# Mutating a minibinder against a ferredoxin domain

The target was a (2Fe-2S) ferredoxin domain-containing protein from Bdellovibrionales.

Target sequence: MKKEVTSWSKRAVFVCTKCSKEIAPSELSNTENVAENLKNYLKAELRSKSLSKEIRVMTSSCLGACPKGEQAIAVIDSDNSTTQTVIICHPEKDKTEILDFISR

Starting binder: NPYYFMTKLLIDMYKDILDDAEGNPEKEREVKELLKEAKELKKIVKGKSEKEVPEEVIKEIFEVKEMAFPLANQ

Co-folded model of the target and the binder:
Amino acid sequence: MKKEVTSWSKRAVFVCTKCSKEIAPSELSNTENVAENLKNYLKAELRSKSLSKEIRVMTSSCLGACPKGEQAIAVIDSDNSTTQTVIICHPEKDKTEILDFISR
Amino acid sequence: NPYYFMTKLLIDMYKDILDDAEGNPEKEREVKELLKEAKELKKIVKGKSEKEVPEEVIKEIFEVKEMAFPLANQ
């Protein structure tokens, strides 16, 4: 038997606030509020795509995996799975790729 | 331990939802209760391996997760 469940919000995205402290300052155009700036970019782009009701972007102080010199982003979906996806990326150079990934 | 990781994310999610609920005392109360539950579940699973987490605790984590998404969309 196949059962499909409709959800109100489909995805939660968490931008780690601590990862930016491990990124070399020379790789960042702005060393302050790195996670907050990425969050705000993603929220604005999702709103323009009419996805802001389905995908909520937040910050998190610890994701349990501190990549060496990179940004961690966690994604959970509203389904009944325990699946959690962690993306390792650059918070400025990869922002459009991050947007594309979370929007699928 | 994926359950510990999930409880950490749920705590952050409910904190974010609580910030949005300012001015809505009924929603604030509900979200504060769920945040408290998520924090207690985190304490229970801290330091355990995936296999050591009781099934009852896993079910409670899923229930807290399922409640988060409707509240996030309000």
């Amino acid at each position: 038997m196949k059962k499909e469940v409709t959800s109100w919000s489909k995805r939660a995205v968490f931008v780690c606030t601590k990862c930016s402290k491990e990124i070399a300052p020379s790789e960042l155009s702005n060393t302050e509020n790195v996670a907050e700036n990425l969050k705000n970019y993603l929220k604005a782009e999702l709103r323009s795509k009419s996805l802001s009701k389905e995908i909520r972007v937040m910050t998190s102080s610890c994701l349990g995996a501190c990549p060496k010199g990179e940004q961690a982003i966690a994604v959970i979906d509203s389904d009944n799975s325990t699946t959690q996806t962690v993306i390792i990326c650059h918070p400025e150079k990869d922002k459009t790729e991050i947007l594309d990934f979370i929007s699928r | 331990n994926p359950y510990y990781f999930m409880t950490k994310l749920l705590i952050d999610m409910y904190k974010d939802i609580l910030d949005d609920a300012e001015g809505n005392p009924e929603k604030e109360r509900e979200v504060k209760e769920l945040l408290k539950e998520a924090k207690e579940l985190k304490k229970i699973v801290k330091g355990k391996s995936e296999k050591e987490v009781p099934e009852e605790v896993i079910k409670e984590i899923f229930e807290v997760k399922e409640m988060a998404f409707p509240l996030a969309n309000q």

All structures and binding outcomes described here are computational predictions, not measurements.

## Target Cys62 and the Lys10–Ala12 strand

Round 1 applied Lys8Ala/Phe69Asn to the starting binder, and predicted binding was far weaker. Binder Lys8, on helix 1, had rested against target Cys62, while Phe69, on helix 3, had lain against target Lys10, Arg11, Ala12, Ile76, Asp77 and Ser78. The mutant could not be placed reliably, so its contacts were unknown.

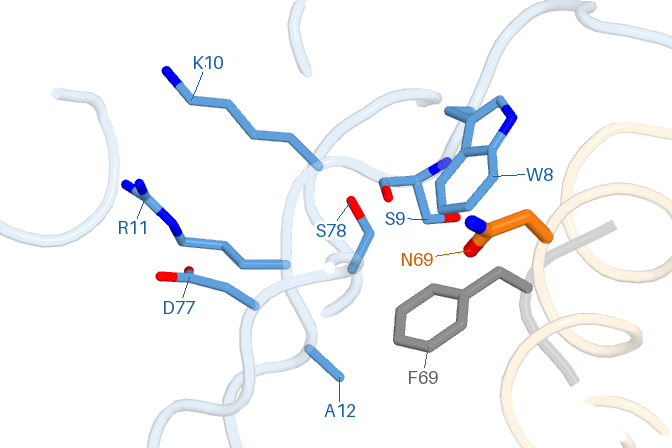
Phe69Asn near target Lys10, Arg11 and Ala12, with the old side chain gray, the new one orange and target residues blue. These views use one predicted model apiece and draw its polar contacts as dashes; some don't hold up in repeat predictions, and the text doesn't count them.

Round 2 tried Met6Tyr/Phe69Arg, which was computed to be strongly unfavorable. Binder Met6 had touched target Ile76 and Gln84, but again no trustworthy complex emerged. Both rounds had replaced the ring at position 69 with a polar group, suggesting a shared cause.

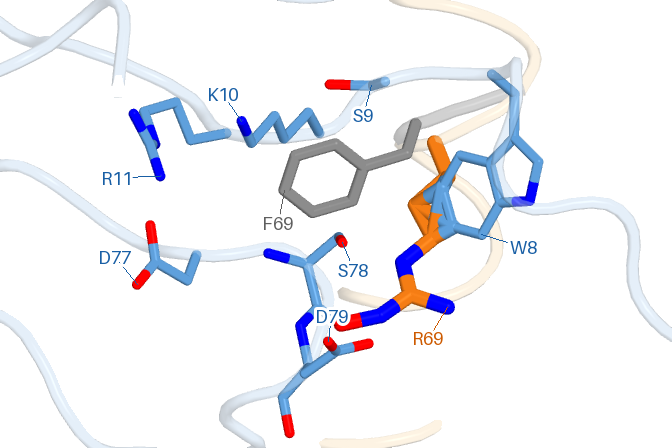
Phe69Arg near target Lys10, Arg11 and Asp77.

In round 3, Lys8Glu/Ile17Tyr weakened predicted binding. Binder Tyr17 reached target Trp8, whereas Ile17 had only grazed target Arg56. However, the shorter, acidic Glu8 nearly lost touch with target Cys62, and binder Pro2 lost its backbone hydrogen bond to target Gln84.

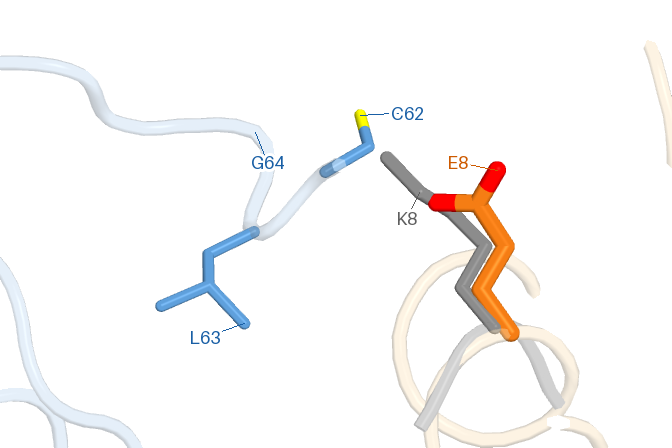
Lys8Glu beside target Cys62, Leu63 and Gly64.

Round 4 brought Pro2Gln/Phe69Asp, computed to be unfavorable. Binder Gln2 lacked proline's backbone bond to target Gln84. Asp69 left the ring's broad patch and merely brushed target Trp8 and Ser9, suggesting that a small carboxylate could not replace a flat, nonpolar face. The starting design remained the incumbent.

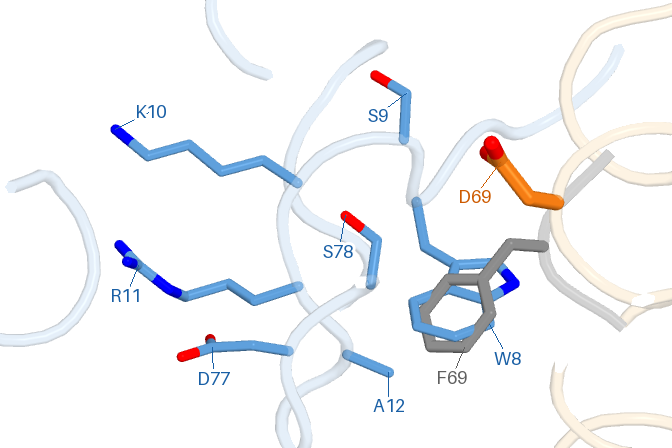
Phe69Asp near target Trp8, Ser9 and Lys10.

## The target's strand face and the loop around Thr82

With Phe5Met/Met13Phe in round 5, predicted binding grew stronger, and this design became the incumbent. On binder helix 1, Met5 held target Gln84 and Val86 but gave up Phe5's contacts with Leu63 and Ala74. Phe13 kept methionine's target partners, Ala12, Phe14 and Met58, and added Arg56 and Ile76. The ring plausibly filled this largely hydrophobic surface more completely, though neither mutation was tested alone.

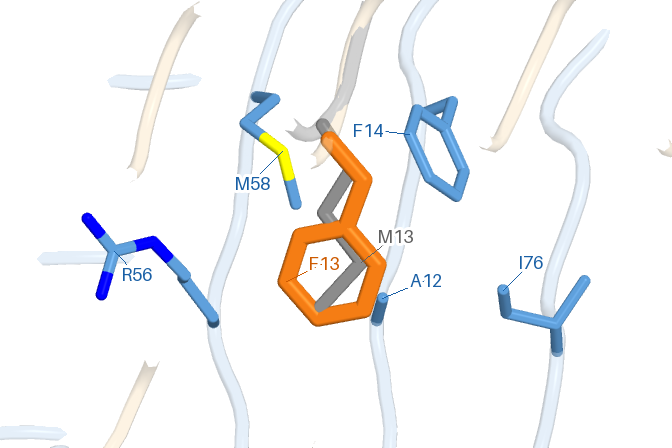
Met13Phe among target Ala12, Phe14, Arg56, Met58 and Ile76.

Round 6 added Pro2His/Phe62Met, a pair computed to be favorable and carried forward. Binder Pro2 had touched target Thr83 and bonded to Gln84 through a backbone group. His2 kept Thr83 and both packed against and hydrogen-bonded to Thr82. On binder helix 3, Met62 retained phenylalanine's contacts with target Asn80 and Thr82 and also reached Ser81, perhaps because a flexible chain followed the loop more easily.

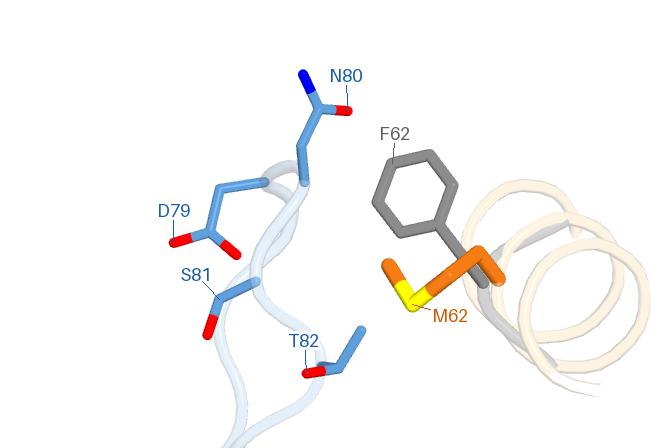
Phe62Met against target Asn80, Ser81 and Thr82.

## A binder loop away from the interface

Round 7 introduced Lys46Arg/Lys51Tyr and left predicted binding essentially unchanged. Neither binder loop position made lasting contact with the target before or after mutation. The incumbent stayed.

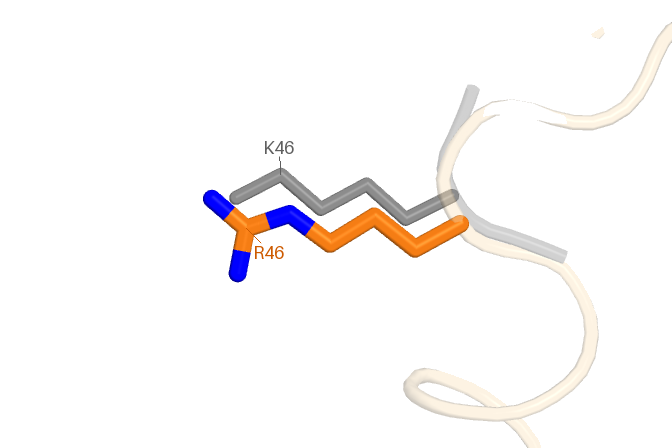
Lys46Arg, with no target residue near enough to draw.

## The target surface along helix 1

In round 8, His2Glu/Glu28Met gave weaker predicted binding. Binder Glu2 only skimmed target Thr82, Thr83 and Gln84, losing histidine's packing and hydrogen bond. Position 28, on binder helix 2, had no stable contact in either form, making the loss of the ring the likelier explanation.

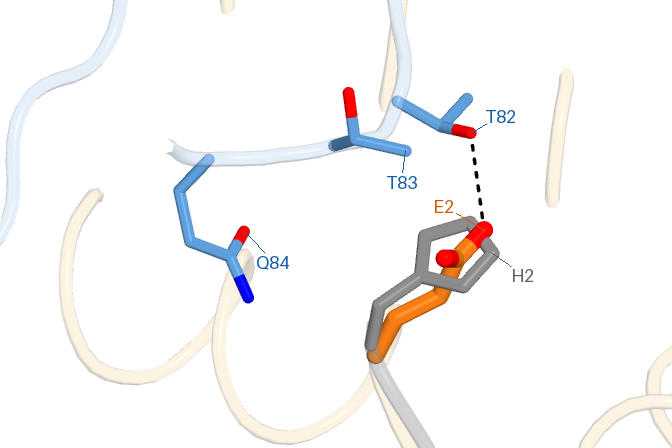
His2Glu beside target Thr82, Thr83 and Gln84.

Round 9 tested Met6Gln/Met62Phe, which was computed to be unfavorable. Binder Gln6 formed hydrogen bonds to target Gln84 and the backbone of Thr82 and Thr83, but gave up methionine's packing on Ile76. Binder Phe62 kept only Thr82 of its target loop partners, and His2 lost its hold on that threonine. New hydrogen bonds must repay the cost of shedding water, and these may not have offset the lost packing.

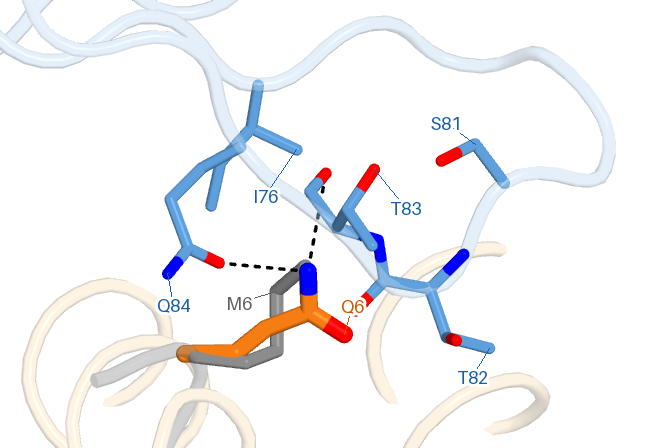
Met6Gln near target Ile76, Thr82, Thr83 and Gln84.

For Phe13Trp/Ile58Tyr in round 10, predicted binding was much weaker. Binder Tyr58 packed on target Thr82, which isoleucine had hardly reached. Trp13 kept target Ala12, Phe14 and Met58 but lost Arg56 and Ile76, and binder Asp16 lost its backbone bond to Arg56. The indole may have been too bulky for a site that accepted methionine and phenylalanine.

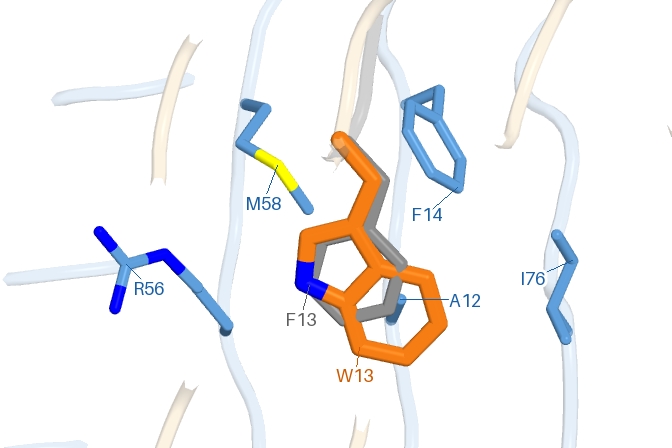
Phe13Trp among target Ala12, Phe14, Arg56, Met58 and Ile76.

## The rim and helix 2

Round 11 made Asn1Gly/Glu66Ser, which strengthened predicted binding and became the incumbent. Binder position 1 had no persistent target contact either way, and Ser66 dropped glutamate's faint contact with target Asn80. Binder His2 traded its hydrogen bond to target Thr82 for a backbone bond to Gln84. These small shifts did not clearly explain the gain.

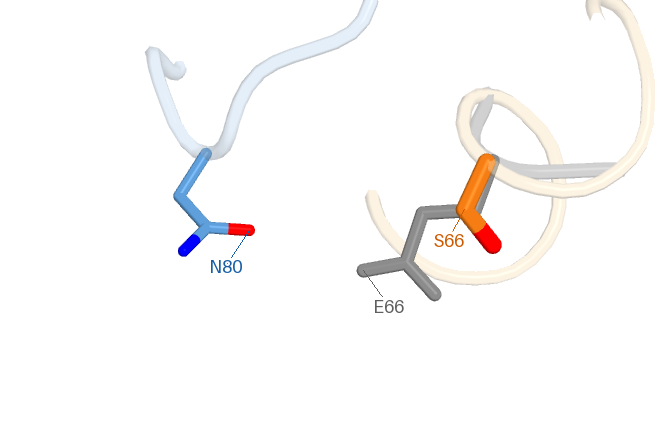
Glu66Ser near target Asn80.

Round 12 followed with Leu34Glu/Lys43Asn, computed to be highly unfavorable. Neither position on binder helix 2 engaged the target steadily, before or after. Yet binder His2, Phe13 and Ala72 lost contacts with target Gln84, Ile76 and Arg56, respectively. Charging a leucine position and introducing asparagine, a poor helix former, may have disturbed the fold supporting the interface.

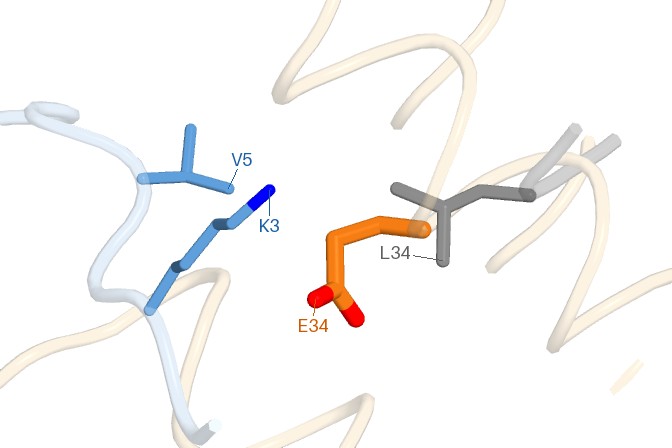
Leu34Glu with target Lys3 and Val5.

## Target Arg56 and the flanking loops

In round 13, Asp16Leu/Met62Tyr made predicted binding weaker. Binder Asp16, on helix 1, had formed a salt bridge and a backbone hydrogen bond with target Arg56 while touching Met58. Leu16 packed on both but made neither polar interaction. Binder Tyr62 kept target Asn80 and Thr82 but lost Ser81, as phenylalanine had in round 9.

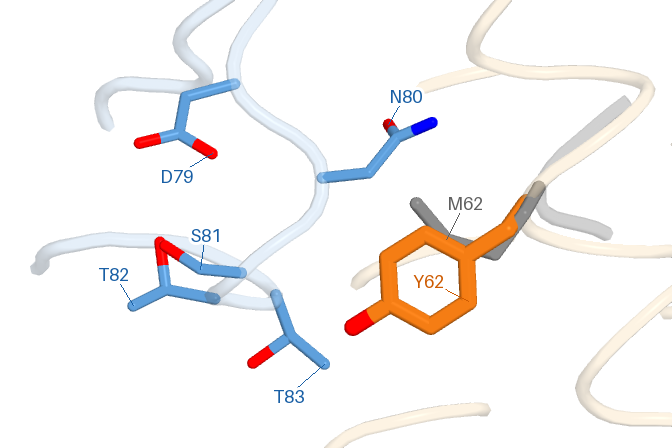
Met62Tyr against target Asn80, Ser81 and Thr82.

Round 14 paired Leu10Tyr/Asp16Ser, and predicted binding fell sharply. Binder Tyr10 settled against target Ile76, which leucine had only brushed, while binder Met6 lost that contact. Ser16 still hydrogen-bonded to target Arg56 and touched Met58, but could form no salt bridge. Both replacements of Asp16 thus pointed to a role for its charge, although each came with another mutation.

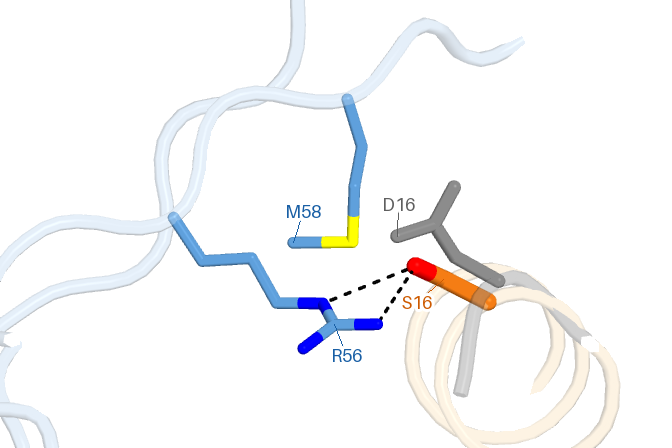
Asp16Ser beside target Arg56 and Met58.

Lys8Arg/Phe69Val, in round 15, was computed to be very unfavorable. Binder Arg8 still packed on target Cys62 but lacked the hydrogen bond that the incumbent's lysine made to its backbone. Val69 retained only target Lys10, and nearby binder Ala72 let go of target Arg56. Hydrophobicity alone seemed insufficient at position 69 without the ring's size and shape.

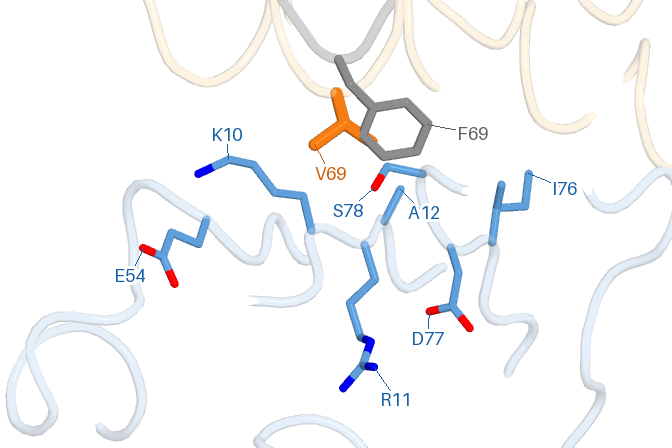
Phe69Val near target Lys10, Arg11, Ala12 and Ile76.

Round 16 combined Leu9Phe/Lys65Leu, with far weaker predicted binding. Binder Phe9 kept target Phe14 and Ala74, lost Gln84, and gained Ser60, Cys62 and Ile76. On binder helix 3, Lys65 had hydrogen-bonded to the backbone of target Asp77, Asp79 and Ser81 and formed a salt bridge with Asp79. Leu65 merely touched Ser81. Losing that polar network probably outweighed any added packing, though the larger ring might also have crowded the interface.

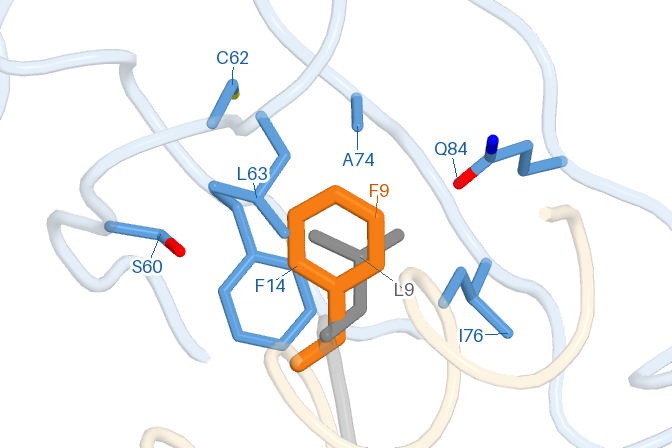
Leu9Phe among target Phe14, Ser60, Cys62, Ala74 and Ile76.

## The resulting interface

The best design was the round 11 incumbent, carrying Asn1Gly/Pro2His/Phe5Met/Met13Phe/Phe62Met/Glu66Ser. Its interface was modelled with confidence, and its predicted binding was far stronger than that of the starting design.

Final binder: GHYYMMTKLLIDFYKDILDDAEGNPEKEREVKELLKEAKELKKIVKGKSEKEVPEEVIKEIMEVKSMAFPLANQ

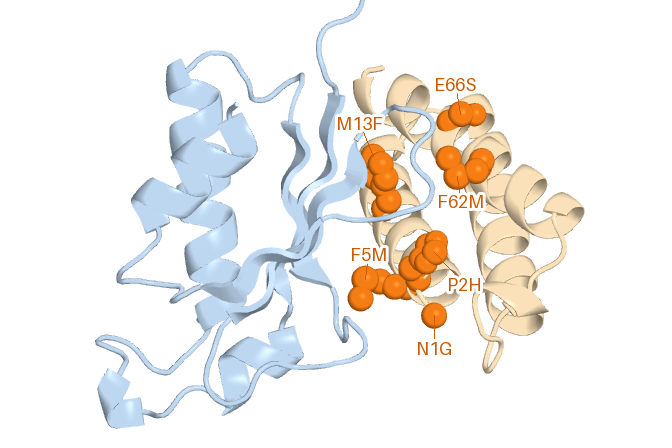
The final complex, with the target pale blue, the binder pale orange and side chains that differ from the start as orange spheres.

Because mutations came in pairs, preferences at single positions remained inferences. The predictions favored a hydrophobic center on binder helix 1, with Met5, Met6, Leu9 and Phe13 covering the target face that includes Phe14, Met58, Ala74, Ile76 and Val86. On binder helix 3, they favored Phe69 against target Lys10–Ala12 and Ile76–Ser78. Around target Thr82, they preferred binder His2 and a flexible Met62.

The favored designs also kept their polar anchors: binder Lys65 in the target's Asp77–Ser81 loop, Lys8 at target Cys62, and Asp16 at target Arg56. Binder Asp20 also paired with Arg56 and Asp12 bonded to target Ser60, though neither was varied.

The predictions argued against small or polar residues at binder position 69, tryptophan at 13, aromatic rings at 62, and removing the charge at 16 or 65. They also favored leaving binder Leu34 and Lys43 intact, even though both lay outside the interface.